The target, a bacterial Dabb family protein, has this sequence: MVYHIVMWNFLDSMTEEEKKSAGSRIKEELMAVKEQVKGAISIEVILSPLSSSNMEMALMSSFENEKALKQYQEHPAHLKAADYIRKVTCSRACMDYEI

The starting design is an antibody Fv with a heavy chain (HC) and a light chain (LC): VH: QVQLVESGGGLVQPGGSLRLSCAASGFTFSDSEMSWVRQAPGKGLEWVSAISEGGGITYYADSVKGRFTISRDNSKNTLYLQMNSLRAEDTAVYYCARDEYTRNSYIPFAVWGQGTLVTVSS VL: QSALTQPASVSGSPGQSITISCTGTSSDVERYIGLSWYQQHPGKAPKLMIYGASKRPSGVSNRFSGSKSGNTASLTISGLQAGDEADYYCSSFDSSSDTYVFGTGTKVEIK

Computed backbone of the complex, before any changes:
Amino acid sequence: MVYHIVMWNFLDSMTEEEKKSAGSRIKEELMAVKEQVKGAISIEVILSPLSSSNMEMALMSSFENEKALKQYQEHPAHLKAADYIRKVTCSRACMDYEI
Amino acid sequence: QVQLVESGGGLVQPGGSLRLSCAASGFTFSDSEMSWVRQAPGKGLEWVSAISEGGGITYYADSVKGRFTISRDNSKNTLYLQMNSLRAEDTAVYYCARDEYTRNSYIPFAVWGQGTLVTVSS
Amino acid sequence: QSALTQPASVSGSPGQSITISCTGTSSDVERYIGLSWYQQHPGKAPKLMIYGASKRPSGVSNRFSGSKSGNTASLTISGLQAGDEADYYCSSFDSSSDTYVFGTGTKVEIK
């Protein structure tokens, strides 16, 4: 099983309302891609981090194997979502691992 | 040194076609989203089109949808704009522009070319 | 049609400060993401002055500052100099259409 963990901050010029609107759209678009990729096991977008966090948004996802992760990432709907994410976020960190 | 050099502008009749090129150097071209921005004589800036790093996602202003096609060839470090069904209101200087991505920011239109003039006249 | 309105012109004397406004025409304040400012001298390509509403790229004088409050962004030029006489444009990403927009432009005059 392959895990794909990504964290971001929103742009520091964004208001809390802008962050909520952008986060809602990102969650919706990433979840929609899950339904189109065989082997995507779980996809969760975290938008309400606890106050101890230094990151504002996270993707917590798991896939049957690396092939399924690649199919998710290369899916046209994911590419479009990722392009939007880059315009509204910064400080992207990513960890992929297998268990 | 980052450089963007546009070419392919000229005089064309209404209904005609023209292809603009933007030659890029001094950076990893395939890492940047690219745009075309135009400016009619004596007027303001108008964004025309953008294309993602790999070329898989394209965006168009409503004024050019269906008539213009943005593309890129990352092996040649070149951005293109195919302009069809040209109209008098397409007369402008056309700039290519490069976005910059840093770990902390997205910077739209960070670097600009010199522009190439397109004149649509009967 | 531009969704970002700027005054047609702003003037000031050498050494003074001026402010250029950039106002979204939509009431949806979350629609316009990011904010940047560009300076354009006659016959030249635009140059980036401010991004992320308030950040200066390297090589841009600290006389230029930006801010954003609600639906309005501002560019302030302090210590006006002859070289500041140019056209200034704001720009933002319109998240409702996934397009970029430029403001209507402001001519800065030194008098």

The site combines helical stretches of the target, from Glu17 to Arg25 and from Leu79 to Val88, with loop residues Leu11 to Ser13 and Thr89 to Ser91. Binder residues are marked HC or LC and numbered sequentially along each chain; unmarked residues are the target's. All structures and outcomes here are computed predictions, not experimental measurements. Each step is made on, and compared with, the best design so far, called the working design.

Step 1. LC Ile33 packs against Met14, Glu18 and Val88, and the backbone of LC Ser95 hydrogen-bonds to Arg25. What happens on mutating LC Ile33 to Arg and LC Ser95 to Arg?

Result: Predicted binding is much weaker, and the pair is dropped. No reliable pose emerges, so the new contacts are unknown. Charge in a partly nonpolar patch could be responsible, as could repulsion from Arg25.

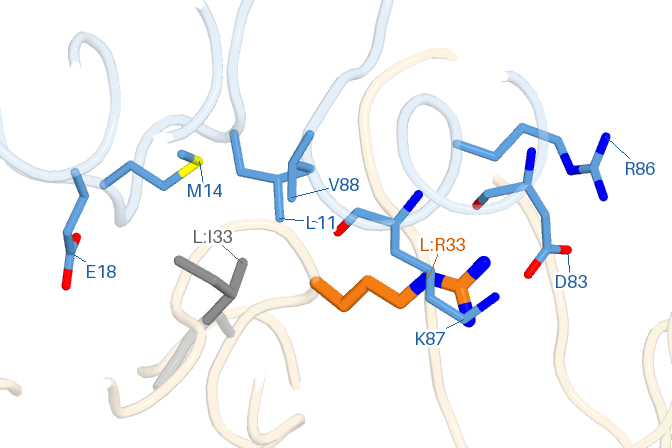
LC Ile33 to Arg, laid onto the earlier pose near Met14, Glu18 and Val88, with the old side chain gray, the new one orange and target residues blue. Here and below, any dashes link polar atoms that lie close in one sampled model; the text follows the consensus of the predictions, so the two can differ.

Step 2. HC Ser105, in CDR-H3, only grazes Cys90. What is the effect of HC Ser105 to Asp?

Result: Predicted affinity increases, and the mutation joins the working design. HC Asp105 has no persistent target contact in this model, so the contacts leave the gain unexplained.

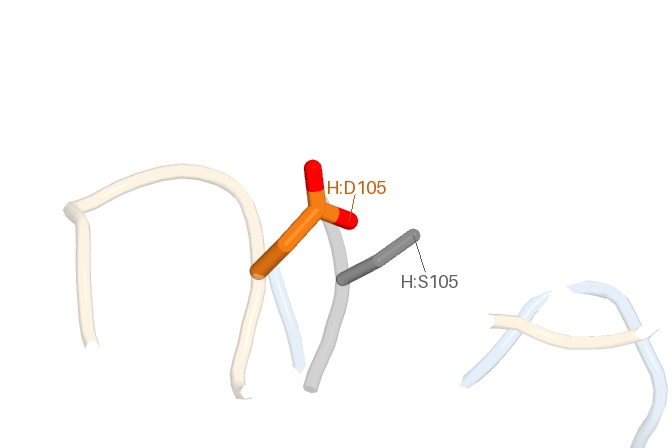
HC Ser105 to Asp, with no target residue near enough to draw.

Step 3. LC Val29, in CDR-L1, brushes Glu18. Does LC Val29 to Ile change anything?

Result: The mutation is predicted to be neutral and is not kept. Isoleucine meets Glu18 just as lightly, so its extra carbon apparently finds little to pack against.

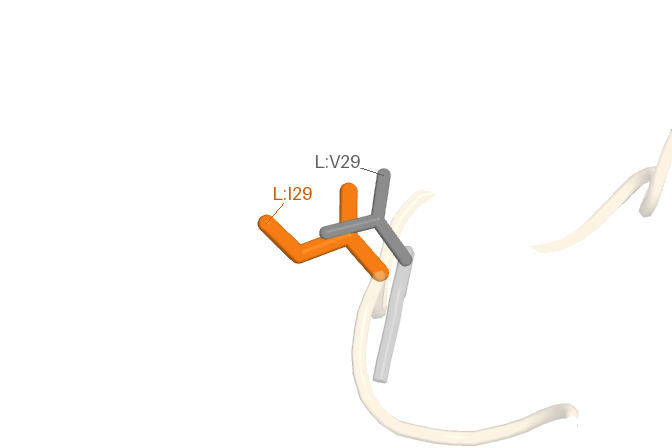
LC Val29 to Ile, with no target residue within drawing range.

Step 4. The ring of HC Tyr101, in CDR-H3, rests on Arg86. How does HC Tyr101 to Thr fare?

Result: Predicted affinity is about the same, and tyrosine stays. Threonine makes no stable target contact, and LC Glu30 loses its packing on Glu17. The ring seems to contribute little.

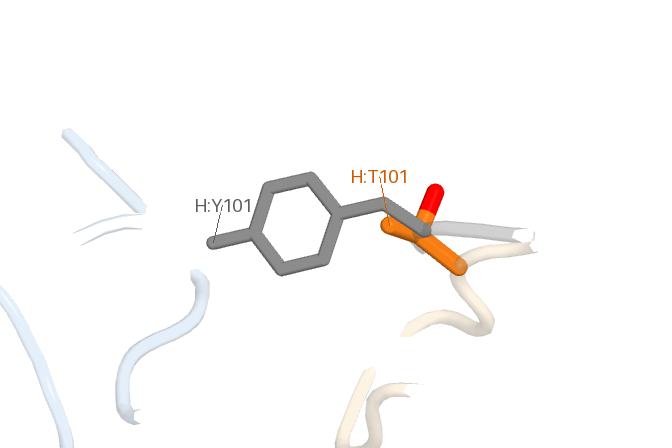
HC Tyr101 to Thr, with the old binder laid onto the new pose and no target residue close enough to show.

Step 5. HC Glu33, in CDR-H1, forms a salt bridge with Lys87 but lies near the like-charged Asp83, while HC Tyr101 rests on Arg86. What follows from HC Glu33 to Met together with HC Tyr101 to Asp?

Result: The pair is expected to reduce affinity and is set aside. Methionine merely packs on Lys87, while aspartate forms a salt bridge with Arg86. The new bridge may not repay the lost one, though neither mutation is tested alone.

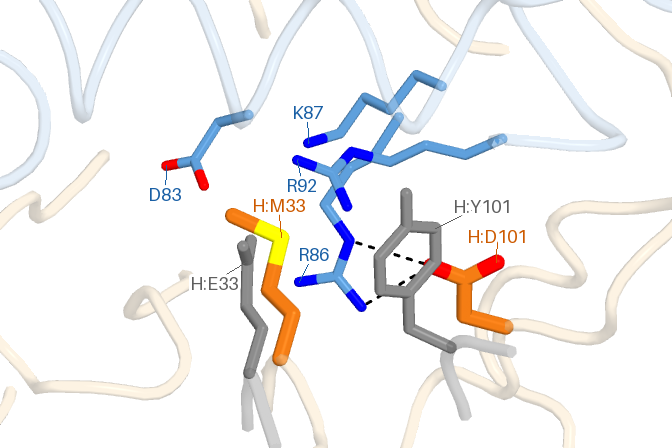
HC Glu33 to Met and HC Tyr101 to Asp, beside Asp83, Arg86 and Lys87.

Step 6. HC Tyr101 still lies against Arg86. What about HC Tyr101 to Ile?

Result: The mutation is predicted to be tolerated, without a gain, and is not adopted. Like threonine, isoleucine holds no lasting target contact, again suggesting that the ring's packing is dispensable.

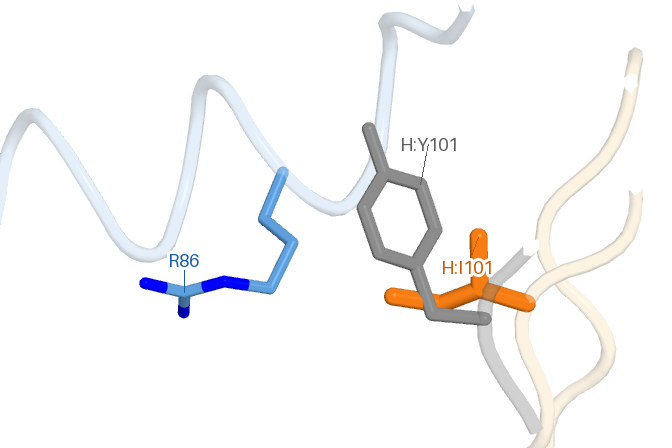
HC Tyr101 to Ile near Arg86, with the old binder laid onto the new pose.

Step 7. With the same ring on Arg86, what does HC Tyr101 to Arg do?

Result: Predicted binding is stronger, and the working design takes the arginine. It hydrogen-bonds to the backbone of Arg86 and Thr89. Its long side chain can probably deliver donors to carbonyls at the helix end, which would explain a gain despite the positive charge of Arg86.

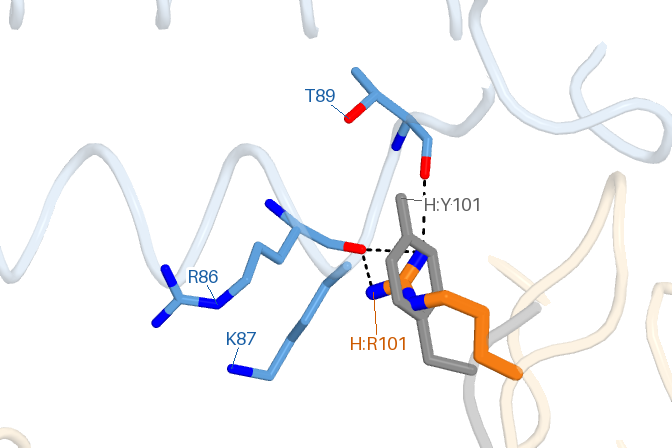
HC Tyr101 to Arg near Arg86, Lys87 and Thr89, with the old binder laid onto the new pose.

Step 8. LC Ile33 now packs on Val88, and LC Gly52, in CDR-L2, skims Ser13. How do LC Ile33 to Met and LC Gly52 to Leu perform together?

Result: Predicted affinity decreases sharply, so both are discarded. Methionine packs on Met14, Glu18 and Val88, leucine on Leu11, and LC Glu30 on Glu18. However, HC Ile57 loses contact with Asp83, and hydrogen bonds that the working design by now makes disappear: HC Asn104 to the Asp12 backbone and HC Asp105 to the Ser13 backbone. The added bulk may push CDR-H3 off this loop.

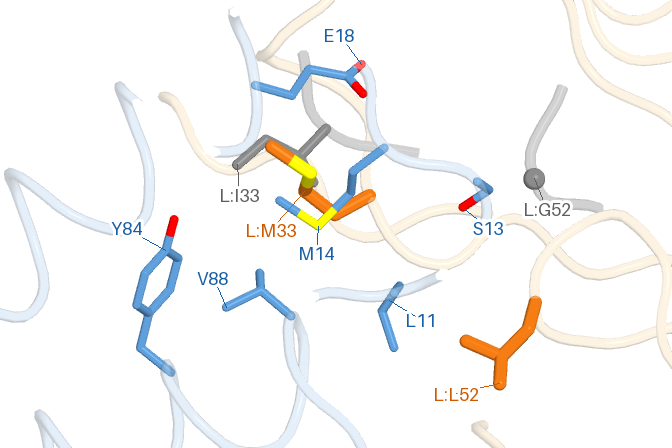
LC Ile33 to Met and LC Gly52 to Leu, with Leu11, Ser13, Met14, Glu18 and Val88.

Step 9. HC Asn104 packs on Asp12 and bonds to it backbone to backbone, while LC Phe93, in CDR-L3, packs on Tyr84 and Lys87. What comes of HC Asn104 to Ser with LC Phe93 to Tyr?

Result: Predicted binding hardly changes, and neither is kept. Serine gives up the packing but preserves the backbone bond, which needs no particular side chain. Tyrosine covers the same residues as phenylalanine.

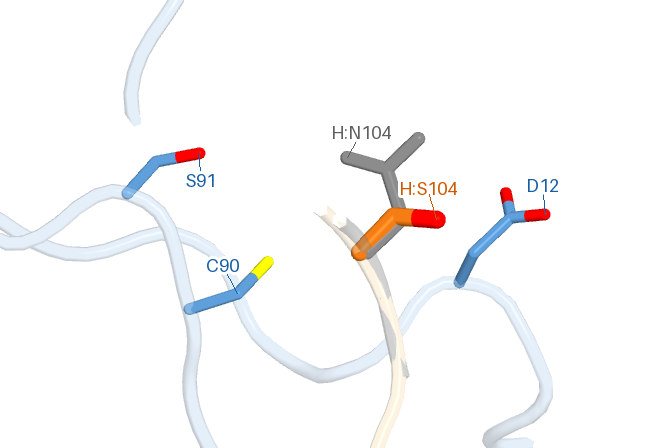
HC Asn104 to Ser, beside Asp12, Cys90 and Ser91.

Step 10. HC Tyr59, in CDR-H2, packs on and hydrogen-bonds to Asp83, and the LC Ser95 backbone bonds to Arg25. What is predicted for HC Tyr59 to Arg plus LC Ser95 to Gly?

Result: The combination is predicted to be neutral, leaving the working design unchanged. Arginine forms a salt bridge with Asp83 but approaches Lys87, so attraction and repulsion may cancel. Glycine retains the backbone bond. Packing also shifts: HC Glu53 gains Arg86, LC Val29 gains Glu17 and Glu18, and LC Glu30 loses Ser21.

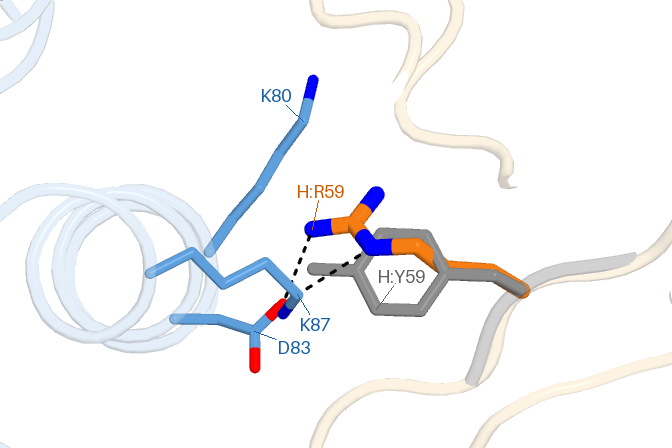
HC Tyr59 to Arg, with Lys80, Asp83 and Lys87.

Step 11. HC Ile57, in CDR-H2, lies on Leu79, Lys80 and Asp83, and LC Ile33 on Val88. What do HC Ile57 to Val and LC Ile33 to Leu bring?

Result: The pair is expected to enhance affinity, and both enter the working design. The smaller valine keeps the same partners, while leucine packs on Glu18 and Tyr84 in place of Val88. Leucine's branching may fit better between the helices, but the credit cannot be divided.

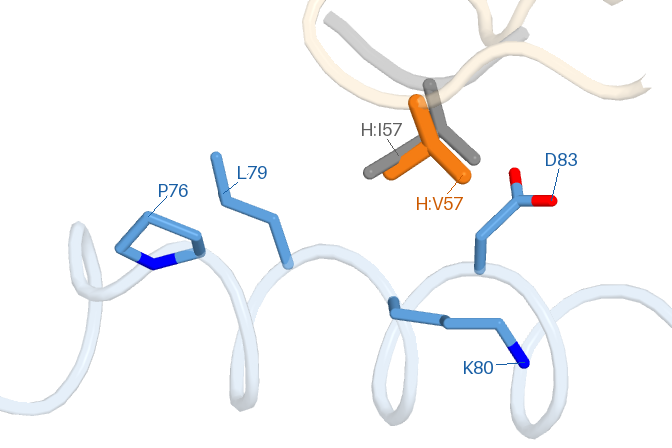
HC Ile57 to Val, beside Leu79, Lys80 and Asp83.

Step 12. HC Tyr59 holds Asp83, and HC Arg101 bonds to the backbone of Arg86 and Thr89. What happens with HC Tyr59 to Lys and HC Arg101 to Trp?

Result: Together they are predicted to be highly damaging and are dropped. Lysine pairs with Asp83 but sits near Lys87. Tryptophan packs on Arg86 and bonds to its backbone, yet misses Thr89, and HC Val57 loses Lys80. Arginine at HC 59 has similar charge contacts in a neutral step, which casts suspicion on the tryptophan without isolating it.

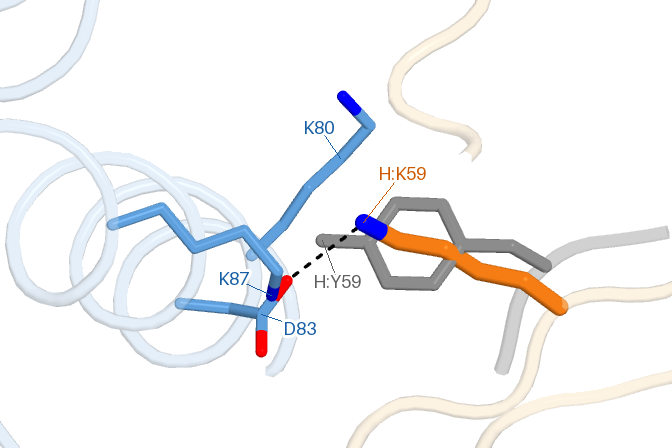
HC Tyr59 to Lys, with Lys80, Asp83 and Lys87.

Step 13. HC Asp105 now hydrogen-bonds to both the side chain and backbone of Ser13. How does HC Asp105 to Val compare?

Result: Predicted binding is far weaker, so aspartate remains. Valine only brushes Leu11, and the bond from HC Asn104 to Asp12 also goes, although LC Tyr100 gains one to Lys87. A nonpolar side chain cannot accept hydrogen bonds, and the carboxylate probably helps secure CDR-H3 against this loop.

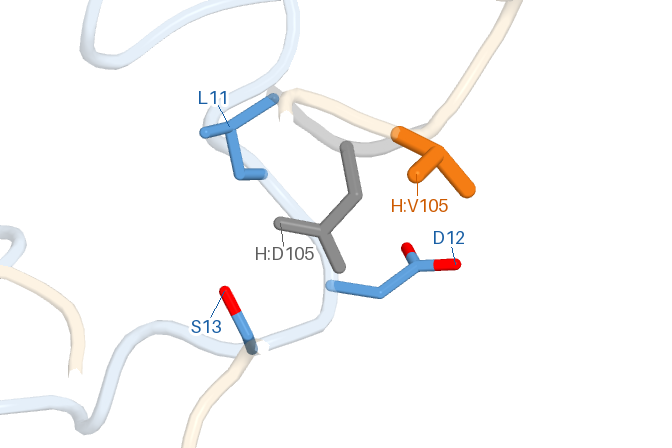
HC Asp105 to Val, beside Leu11, Asp12 and Ser13.

Step 14. LC Gly52 makes only glancing contact with Ser13. What does LC Gly52 to Asp do?

Result: The mutation is predicted to be deleterious, and glycine stays. Aspartate hydrogen-bonds to the Ser13 side chain and the backbone of Asp12 and Ser13, and LC Glu30 gains packing on Glu18. But the new carboxylate sits near the negative Asp12, and HC Asn104 and HC Asp105 lose their bonds to the loop. As with leucine, a side chain here appears to compete with CDR-H3.

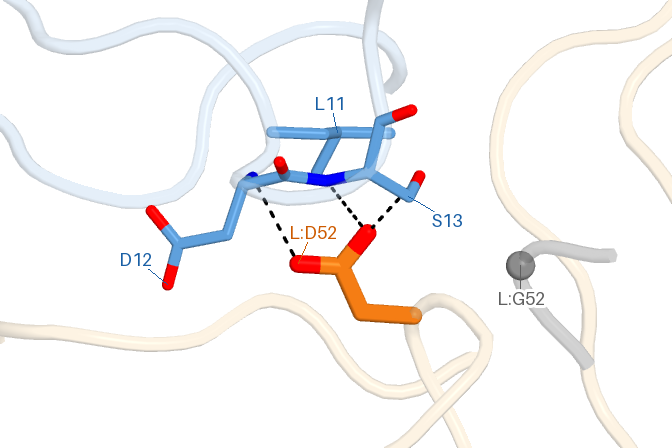
LC Gly52 to Asp, beside Leu11, Asp12 and Ser13.

Step 15. LC Glu30 packs on Glu17 and Ser21, and LC Tyr100 on Lys87. What is the outcome of LC Glu30 to Ser with LC Tyr100 to Trp?

Result: Predicted affinity holds about level, and the pair is not carried forward. Serine only lightly touches Glu17, Glu18 and Ser21, perhaps trading packing for less charge repulsion. Tryptophan takes over the ring contact with Lys87.

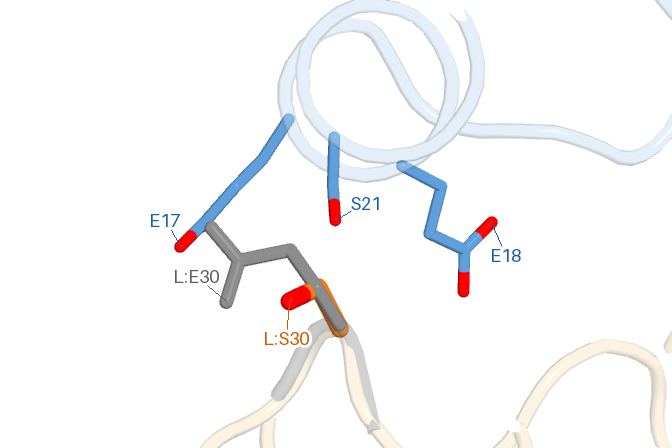
LC Glu30 to Ser, with Glu17, Glu18 and Ser21.

Step 16. LC Val29 grazes Glu18, and LC Asp98, in CDR-L3, forms salt bridges with Arg25 and Lys80. What follows from LC Val29 to Trp and LC Asp98 to Ser?

Result: Predicted affinity decreases, and neither is retained. Tryptophan finds no consistent contact, serine offers only a hydrogen bond to Arg25, and LC Phe93 loses Lys87. The missing salt bridges are a plausible cause, though the tryptophan may contribute.

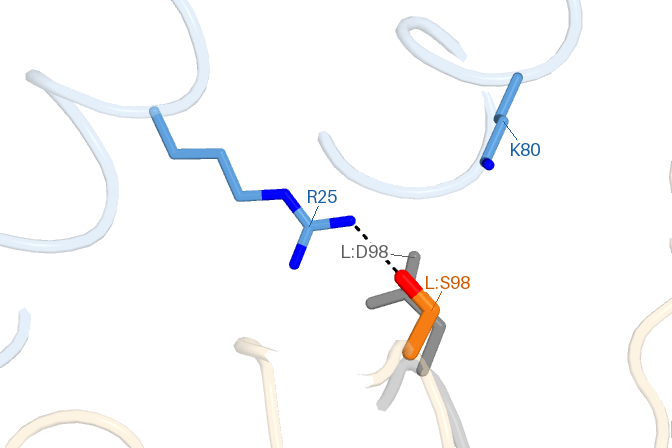
LC Asp98 to Ser, between Arg25 and Lys80.

The best design overall comes from step 11 and carries HC Ile57 to Val, HC Tyr101 to Arg, HC Ser105 to Asp and LC Ile33 to Leu. Its interface is confidently modelled, and its predicted binding is much stronger than that of the starting design.

Its sequence is: VH: QVQLVESGGGLVQPGGSLRLSCAASGFTFSDSEMSWVRQAPGKGLEWVSAISEGGGVTYYADSVKGRFTISRDNSKNTLYLQMNSLRAEDTAVYYCARDERTRNDYIPFAVWGQGTLVTVSS VL: QSALTQPASVSGSPGQSITISCTGTSSDVERYLGLSWYQQHPGKAPKLMIYGASKRPSGVSNRFSGSKSGNTASLTISGLQAGDEADYYCSSFDSSSDTYVFGTGTKVEIK

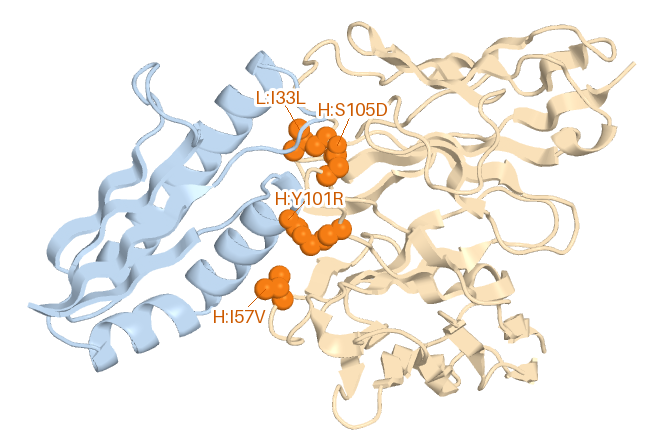
The whole final complex, with the target pale blue, the binder pale orange and side chains that differ from the start as orange spheres.

For this target, the predictions favor polar contacts from CDR-H3: arginine at HC 101 for the backbone of Arg86 and Thr89, aspartate at HC 105 for Ser13, and the HC 104 backbone against Asp12. Glycine at LC 52 appears to leave room for this arrangement. They also favor keeping carboxylates at HC 33, facing Lys87, and LC 98, facing Arg25 and Lys80, although each is changed only within a pair. The salt bridges from HC Glu53 to Arg86, LC Lys55 to Asp12 and LC Lys68 to Glu18 persist but are untested.

Along the helices, the favored design has modest aliphatic side chains, valine at HC 57 and leucine at LC 33, with aromatic rings at HC 59, LC 93 and LC 100 against Asp83, Tyr84 and Lys87. The predictions argue against a nonpolar residue at HC 105, added bulk or charge at LC 52, and arginines at LC 33 and LC 95 together. Above all, they disfavor new contacts that come at the cost of CDR-H3's hydrogen bonds to Asp12 and Ser13.